The starting design is an antibody Fv directed at a DUF2835 domain-containing protein from Gammaproteobacteria. All structures and binding changes described here are computational predictions, unconfirmed by experiment.

Target sequence: MTQRTSRFSVSLSYDEAKVFYTGSKNRVQVTALDGRSINLPWSALQPFFSTSGVQGRFVITYDGEGKLLSLVRDD

Starting design: VH: QVQLQQWGAGLLKPSETLSLTCAVYGGSLSGFYWSWIRQPPGKGLEWIGEILDGELTNYNPSLKSRVTMSVDTSKNQFSLKVSSVTAADTAVYFCARRRGGRGGLDVWGKGTTVTVSS VL: QSVLTQPPSASGTPGQRVSISCSGSSSNIGGNSVWWYQQLPGTAPKLLIFGTDKRPSGVPDRFSGSKSGTSASLAISGLRSEDEADYYCAAWELSLAGWVFGTGTKVTVL

Computed backbone of the complex, before any changes:
Amino acid sequence: MTQRTSRFSVSLSYDEAKVFYTGSKNRVQVTALDGRSINLPWSALQPFFSTSGVQGRFVITYDGEGKLLSLVRDD
Amino acid sequence: QVQLQQWGAGLLKPSETLSLTCAVYGGSLSGFYWSWIRQPPGKGLEWIGEILDGELTNYNPSLKSRVTMSVDTSKNQFSLKVSSVTAADTAVYFCARRRGGRGGLDVWGKGTTVTVSS
Amino acid sequence: QSVLTQPPSASGTPGQRVSISCSGSSSNIGGNSVWWYQQLPGTAPKLLIFGTDKRPSGVPDRFSGSKSGTSASLAISGLRSEDEADYYCAAWELSLAGWVFGTGTKVTVL
Repeated sequence: MTQRTSRFSVSLSYDEAKVFYTGSKNRVQVTALDGRSINLPWSALQPFFSTSGVQGRFVITYDGEGKLLSLVRDD
Repeated sequence: QVQLQQWGAGLLKPSETLSLTCAVYGGSLSGFYWSWIRQPPGKGLEWIGEILDGELTNYNPSLKSRVTMSVDTSKNQFSLKVSSVTAADTAVYFCARRRGGRGGLDVWGKGTTVTVSS
Repeated sequence: QSVLTQPPSASGTPGQRVSISCSGSSSNIGGNSVWWYQQLPGTAPKLLIFGTDKRPSGVPDRFSGSKSGTSASLAISGLRSEDEADYYCAAWELSLAGWVFGTGTKVTVL
């Protein structure tokens, strides 16, 4: 399977991220540094959630069908 | 520096509610996930769930219907309840702290043995 | 179901290197970091490795972690008698939106 790697930044405040945690929304839309639109399940970002929200740069790897293979914080 | 002290009833009958409390010393409840993990005799660890800032809960789906977690900020304590217990709930129960991000369960209580009689 | 598989035991003599595997899937180890916990007999677990390969303060550098694909490994170099313990890996499971632990490995120092 062909794998793709993209980088993106997230800057969600606690209140902005909380709606995903409480289940009002469960998908997070982000734009990669190369301009590509990426749609993630909240469960992928959830372990990075804190009282500061979700902050950082991430490296995502996914397959040719768009299945998430890995998500790692870049810093 | 941060230390956890836990307590609760150790012997229960089937159908009763397990109730455990964990006090936090040397630190604040705010800003951390507060977790419960259990370990049946001779077996491995099972994550029960966690609570953030007294309001945002996340429970193991296999236990979710029977589990409630809460925080008492005035006492700097957090608690676990497990309803309708059976012998399968017999275990050592640990409270623990988790940081968000890449942190893990970095502070643990010493455990409370809970036995559910037959 | 959503459990990480470890060998039930591993052993070595003092000074040897012991490795413990942790097998998962793309929805857990493959997609995220791995944590390791040490549980000495009769005690609570202790965080040994976080973020796959990082050690908390106070953990000796003879403990190291790594992962490749859907599997992770903990290595103990320079094995000592005080390393005799149970070791558990842990990871976030995407499908459960929750933490899962490995089956545990008892390390014996011969």

Numbering is sequential along each chain; H: and L: mark the binder's heavy and light chains, and unprefixed residues belong to the target. H:Tyr33, H:Leu52 and H:Leu56 gather around Phe49, while H:Glu55 forms a salt bridge with Lys18. L:Trp92 and L:Trp99 rest against Pro47, and L:Leu94 covers Ala44 and Leu68. Backbone hydrogen bonds join H:Gly101 to Pro47 and L:Gly31 to Leu71.

## Variant 1

The binder with L:G51R is predicted to be a stronger hit than the start and becomes the working design. Neither residue at this CDR-L2 position holds a steady target contact, although H:Arg102 now lies against Phe48. The benefit may therefore be indirect.

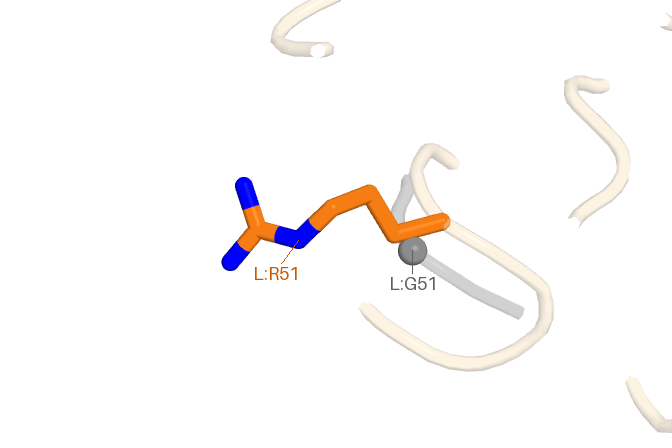
L:G51R, with the old residue gray and the new orange; target residues, blue in other close-ups, are too distant to appear. These views use one predicted model apiece and draw its polar contacts as dashes; only those that persist from model to model count as bonds in the text.

## Variant 2

H:E55D/H:N58E seems to diminish predicted affinity sharply and is discarded. Beforehand, H:Glu55 in CDR-H2 bonds with Tyr14 and Lys18, and H:Asn58 grazes Tyr21 and Gln46. The edits shorten one acidic side chain and add another, but the variant cannot be placed reliably on the target, so contacts cannot explain the loss.

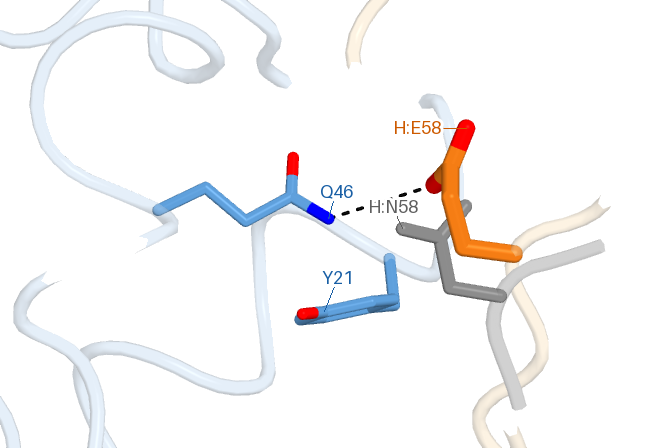
H:N58E beside Tyr21 and Gln46.

## Variant 3

With H:D53N/L:G30Q, the binder is expected to bind more tightly, and both edits are kept. H:Asp53 only skims Tyr14 and Thr51, whereas asparagine hydrogen-bonds to Tyr14 and packs against it, joined by H:Leu52. L:Gln30 remains as marginal to Leu69 and Ser70 as glycine. A neutral amide may suit the aromatic ring better than a carboxylate, though neither edit is isolated.

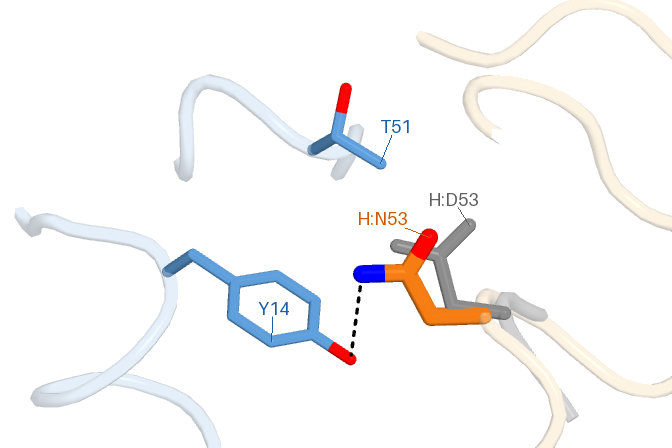
H:D53N with Tyr14 and Thr51.

## Variant 4

Bearing H:G31I/H:R98K, the binder is predicted to bind less strongly, so the working design stands. The bulkier isoleucine in CDR-H1 still only brushes Thr51, and lysine in CDR-H3 loses arginine's faint contact with Pro47. H:Leu52 gains Ser50. These small shifts do not clearly explain the decline.

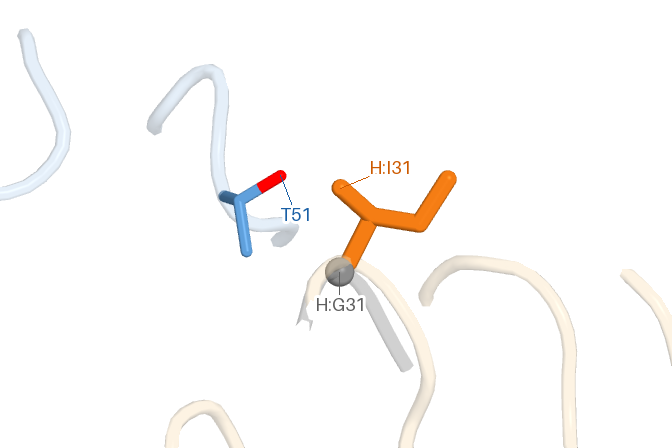
H:G31I near Thr51.

## Variant 5

Under L:N32F, computed affinity hardly moves, and the edit is set aside. Asparagine in CDR-L1 scarcely reaches Pro47, while phenylalanine covers both Ala44 and Pro47, and L:Trp99 also settles against the proline. The ring suits these nonpolar side chains, but the extra packing brings no evident advantage here.

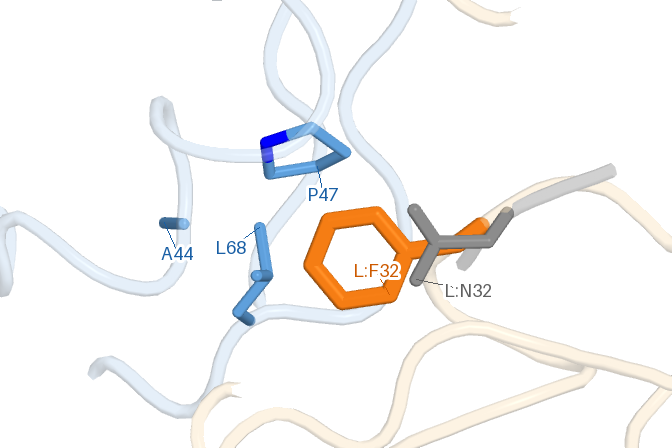
L:N32F with Ala44, Pro47 and Leu68.

## Variant 6

The binder with H:L52F/H:G101D is modelled as a hit comparable to the working design, which is retained. H:Phe52 adds Ser50 to leucine's contacts with Tyr14, Phe49 and Thr51. H:Asp101 keeps glycine's backbone bond to Phe49, adds one to Pro47 and pairs with Arg73, while H:Tyr33 bonds to Tyr21. The cost of desolvating a new charge may offset these gains.

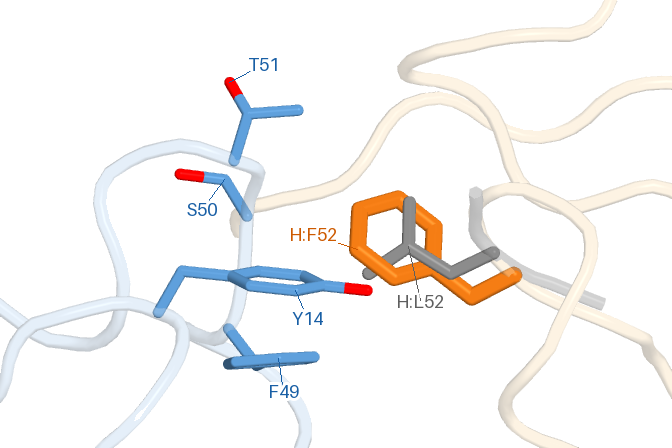
H:L52F among Tyr14, Phe49, Ser50 and Thr51.

## Variant 7

H:E55D/L:Q30Y seems to leave predicted affinity intact and is not adopted. Aspartate preserves the bonds to Tyr14 and Lys18 but loses glutamate's packing against Tyr14. L:Tyr30, replacing a peripheral glutamine, takes over the Leu71 backbone bond from L:Gly31. Tolerance of aspartate here suggests that the loss in variant 2 involves H:N58E, although the backgrounds differ.

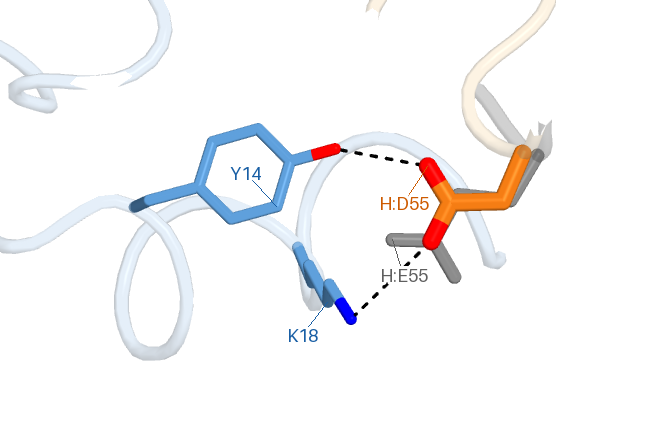
H:E55D with Tyr14 and Lys18.

## Variant 8

With H:N53Q/L:A97R, the binder is expected to bind much like the working design, which stays unchanged. Glutamine lies against Tyr14 and Thr51 but lacks asparagine's hydrogen bond to Tyr14. In CDR-L3, arginine turns alanine's glancing contacts into packing against Ser43 and a hydrogen bond to Gln46, and also bonds to the Tyr21 backbone. L:Trp92 gains a bond to Ser43. Gains and losses may cancel.

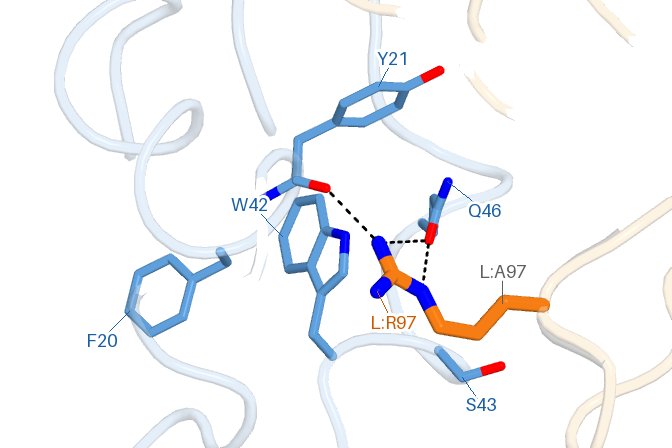
L:A97R with Phe20, Tyr21, Trp42, Ser43 and Gln46.

## Variant 9

Bearing H:R102E/L:G31A, the binder is predicted to bind more strongly and becomes the working design. Glutamate in CDR-H3 retains arginine's packing against Phe48 but not its backbone bond to Pro47, and L:Ala31 preserves the Leu71 bond. Elsewhere, L:Arg51 forms a salt bridge with Asp75, H:Tyr33 meets Phe49 and L:Trp99 meets Pro47. Reversing the charge may ease repulsion near Arg73, though alanine could also contribute.

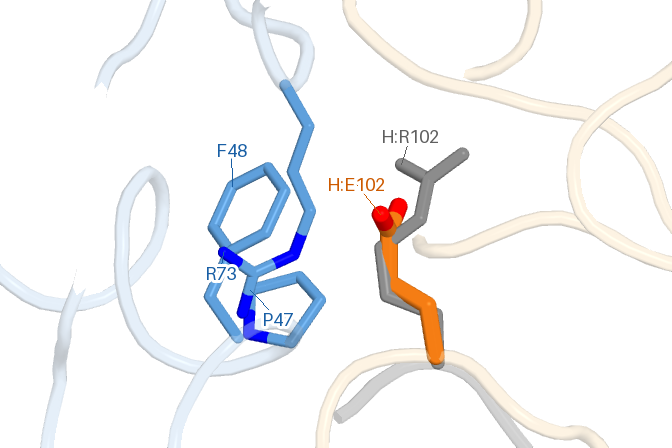
H:R102E with Pro47, Phe48 and Arg73.

## Variant 10

Under H:L52F/L:R51K, computed affinity falls steeply, and both edits are dropped. Phenylalanine adds Tyr14 and Ser50 to leucine's current contacts with Phe49 and Thr51. Lysine keeps the Asp75 salt bridge but loses arginine's packing against Arg73. H:Tyr33 and L:Trp99 also lose their packing against Phe49 and Pro47, respectively. Since variant 6 tolerates H:L52F, losing arginine's broad guanidinium group is the likelier cause, though the combination may matter.

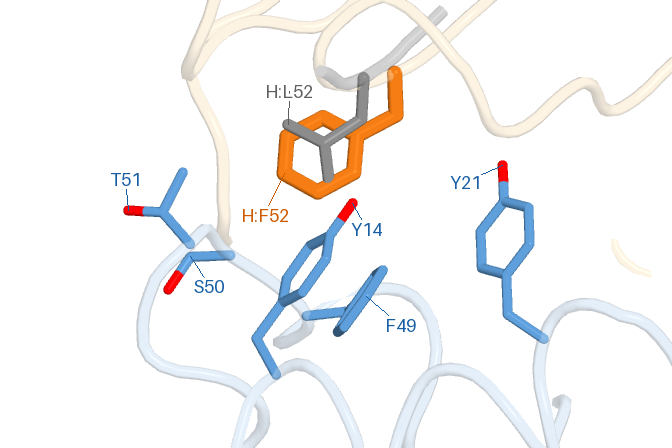
H:L52F with Tyr14, Tyr21, Phe49, Ser50 and Thr51.

## Variant 11

The binder with L:K54Q is predicted to be a comparable hit and is not carried forward. Lysine in CDR-L2 forms a salt bridge with Asp75, whereas glutamine makes no lasting contact. That bridge appears dispensable, perhaps because L:Arg51 already engages the same carboxylate.

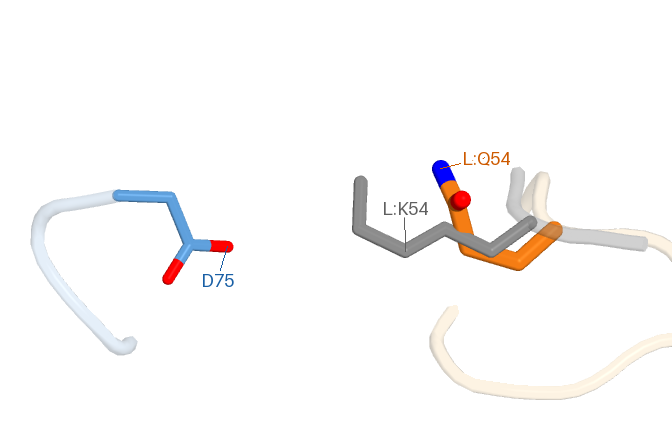
L:K54Q near Asp75.

## Variant 12

H:Y33F/L:N32F seems to enhance predicted affinity, and both edits enter the working design. Lacking the hydroxyl, H:Phe33 gives up the bond to the Phe49 backbone but still rests against that residue. L:Phe32 replaces faint contacts with packing against Ala44 and Pro47, and L:Leu94 gains packing against Ser43. Because L:N32F alone is neutral in variant 5, the gain may reflect H:Y33F, the pairing or the changed background.

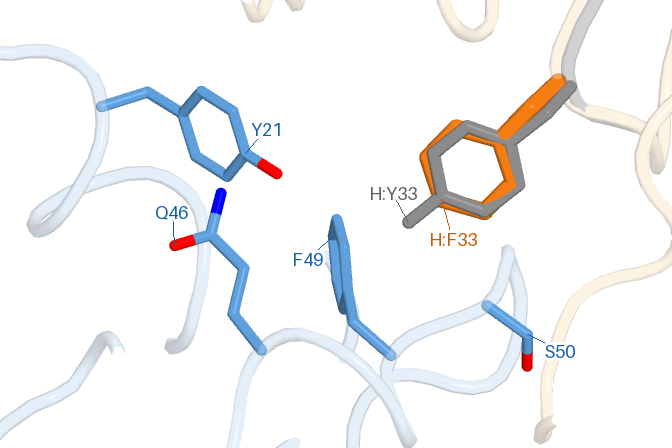
H:Y33F with Tyr21, Gln46, Phe49 and Ser50.

## Variant 13

With L:R51K/L:W92Q, the binder is expected to bind more loosely, and the pair is rejected. Lysine only grazes Asp75, where arginine forms a salt bridge. Glutamine keeps tryptophan's Pro47 contact but loses Gln46 and the bond to the Ser43 backbone, and L:Trp99 leaves Pro47. New contacts from H:Glu102 to Pro47 and from L:Leu94 to Ser43 and Leu68 apparently cannot compensate. Either edit could be responsible.

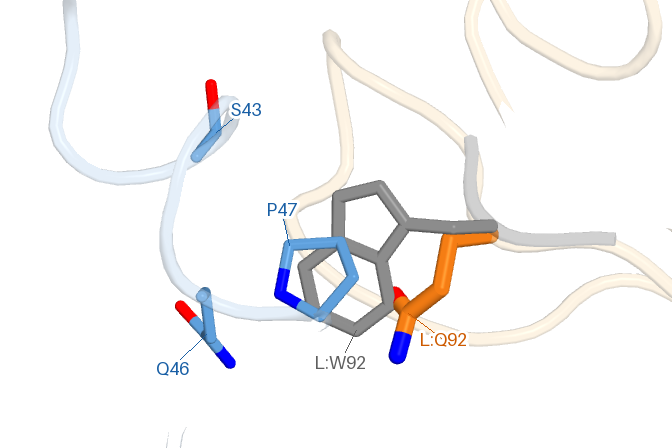
L:W92Q beside Ser43, Gln46 and Pro47.

## Variant 14

Bearing H:F33H/H:T57Q, the binder shows essentially unchanged strength in the prediction, so the working design stands. Histidine exchanges phenylalanine's packing against Phe49 for a hydrogen bond to its backbone, plausibly an even trade. H:Gln57, like threonine, only brushes Tyr21.

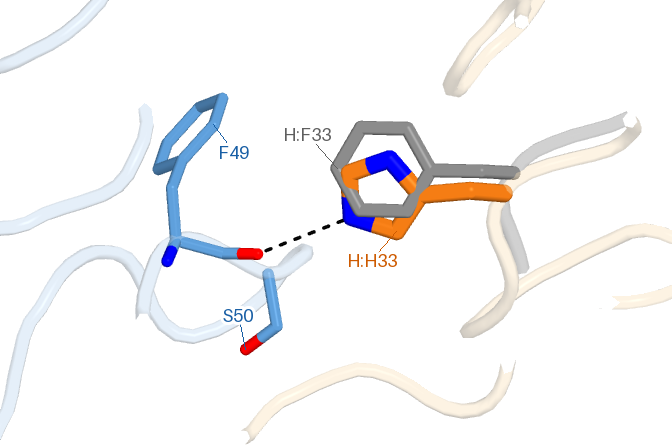
H:F33H with Phe49 and Ser50.

## Variant 15

Under H:E102G/L:F32Y, computed affinity moves downward, and neither edit is kept. Glycine gives up glutamate's packing against Phe48 for a backbone bond to Pro47. Tyrosine retains Ala44 and Pro47, reaches Phe48 and bonds to the Ala44 backbone. Losing the acidic side chain or burying a hydroxyl may outweigh these additions.

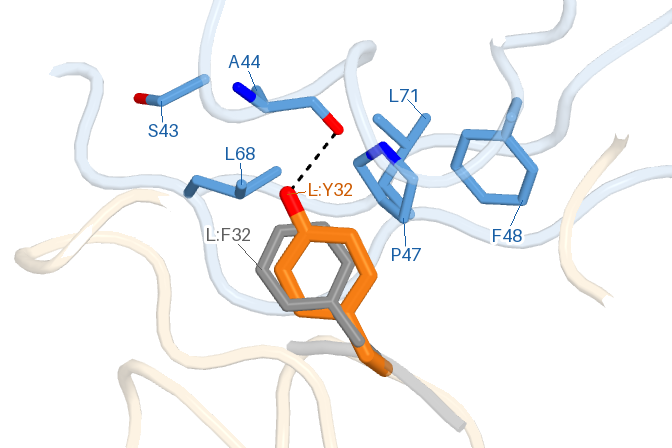
L:F32Y among Ser43, Ala44, Pro47, Phe48, Leu68 and Leu71.

## The resulting design

Variant 12 is the best overall, with a confidently modelled interface and far stronger predicted binding than the start. It carries H:Y33F/H:D53N/H:R102E and L:G30Q/L:G31A/L:N32F/L:G51R.

Final sequence: VH: QVQLQQWGAGLLKPSETLSLTCAVYGGSLSGFFWSWIRQPPGKGLEWIGEILNGELTNYNPSLKSRVTMSVDTSKNQFSLKVSSVTAADTAVYFCARRRGGEGGLDVWGKGTTVTVSS VL: QSVLTQPPSASGTPGQRVSISCSGSSSNIQAFSVWWYQQLPGTAPKLLIFRTDKRPSGVPDRFSGSKSGTSASLAISGLRSEDEADYYCAAWELSLAGWVFGTGTKVTVL

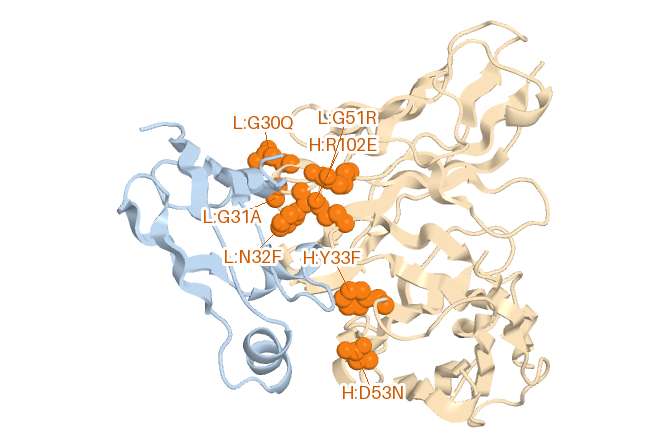
The final complex, with the target pale blue, the binder pale orange and side chains that differ from the start as orange spheres.

The predictions favor nonpolar cover for the target's Ala44, Pro47 and Phe49. Aromatic L:Phe32, L:Trp92 and L:Trp99 surround Pro47, L:Leu94 covers Ala44, and H:Phe33, H:Leu52 and H:Leu56 meet Phe49. Around this core, they favor a short amide at H:53 for Tyr14, an acid at H:55 for Lys18, glutamate at H:102 near Phe48 and Arg73, and arginine at L:51 facing Asp75. Only that arginine shows a benefit as a single edit; the other preferences rest on paired edits or modelled contacts.

The combinations to avoid are those placing glutamate at H:58, lysine at L:51 or glutamine at L:92, along with H:G31I/H:R98K and H:E102G/L:F32Y. Extra hydrogen bonds and salt bridges often leave predicted binding no better, so the results favor preserving the core packing over simply adding contacts.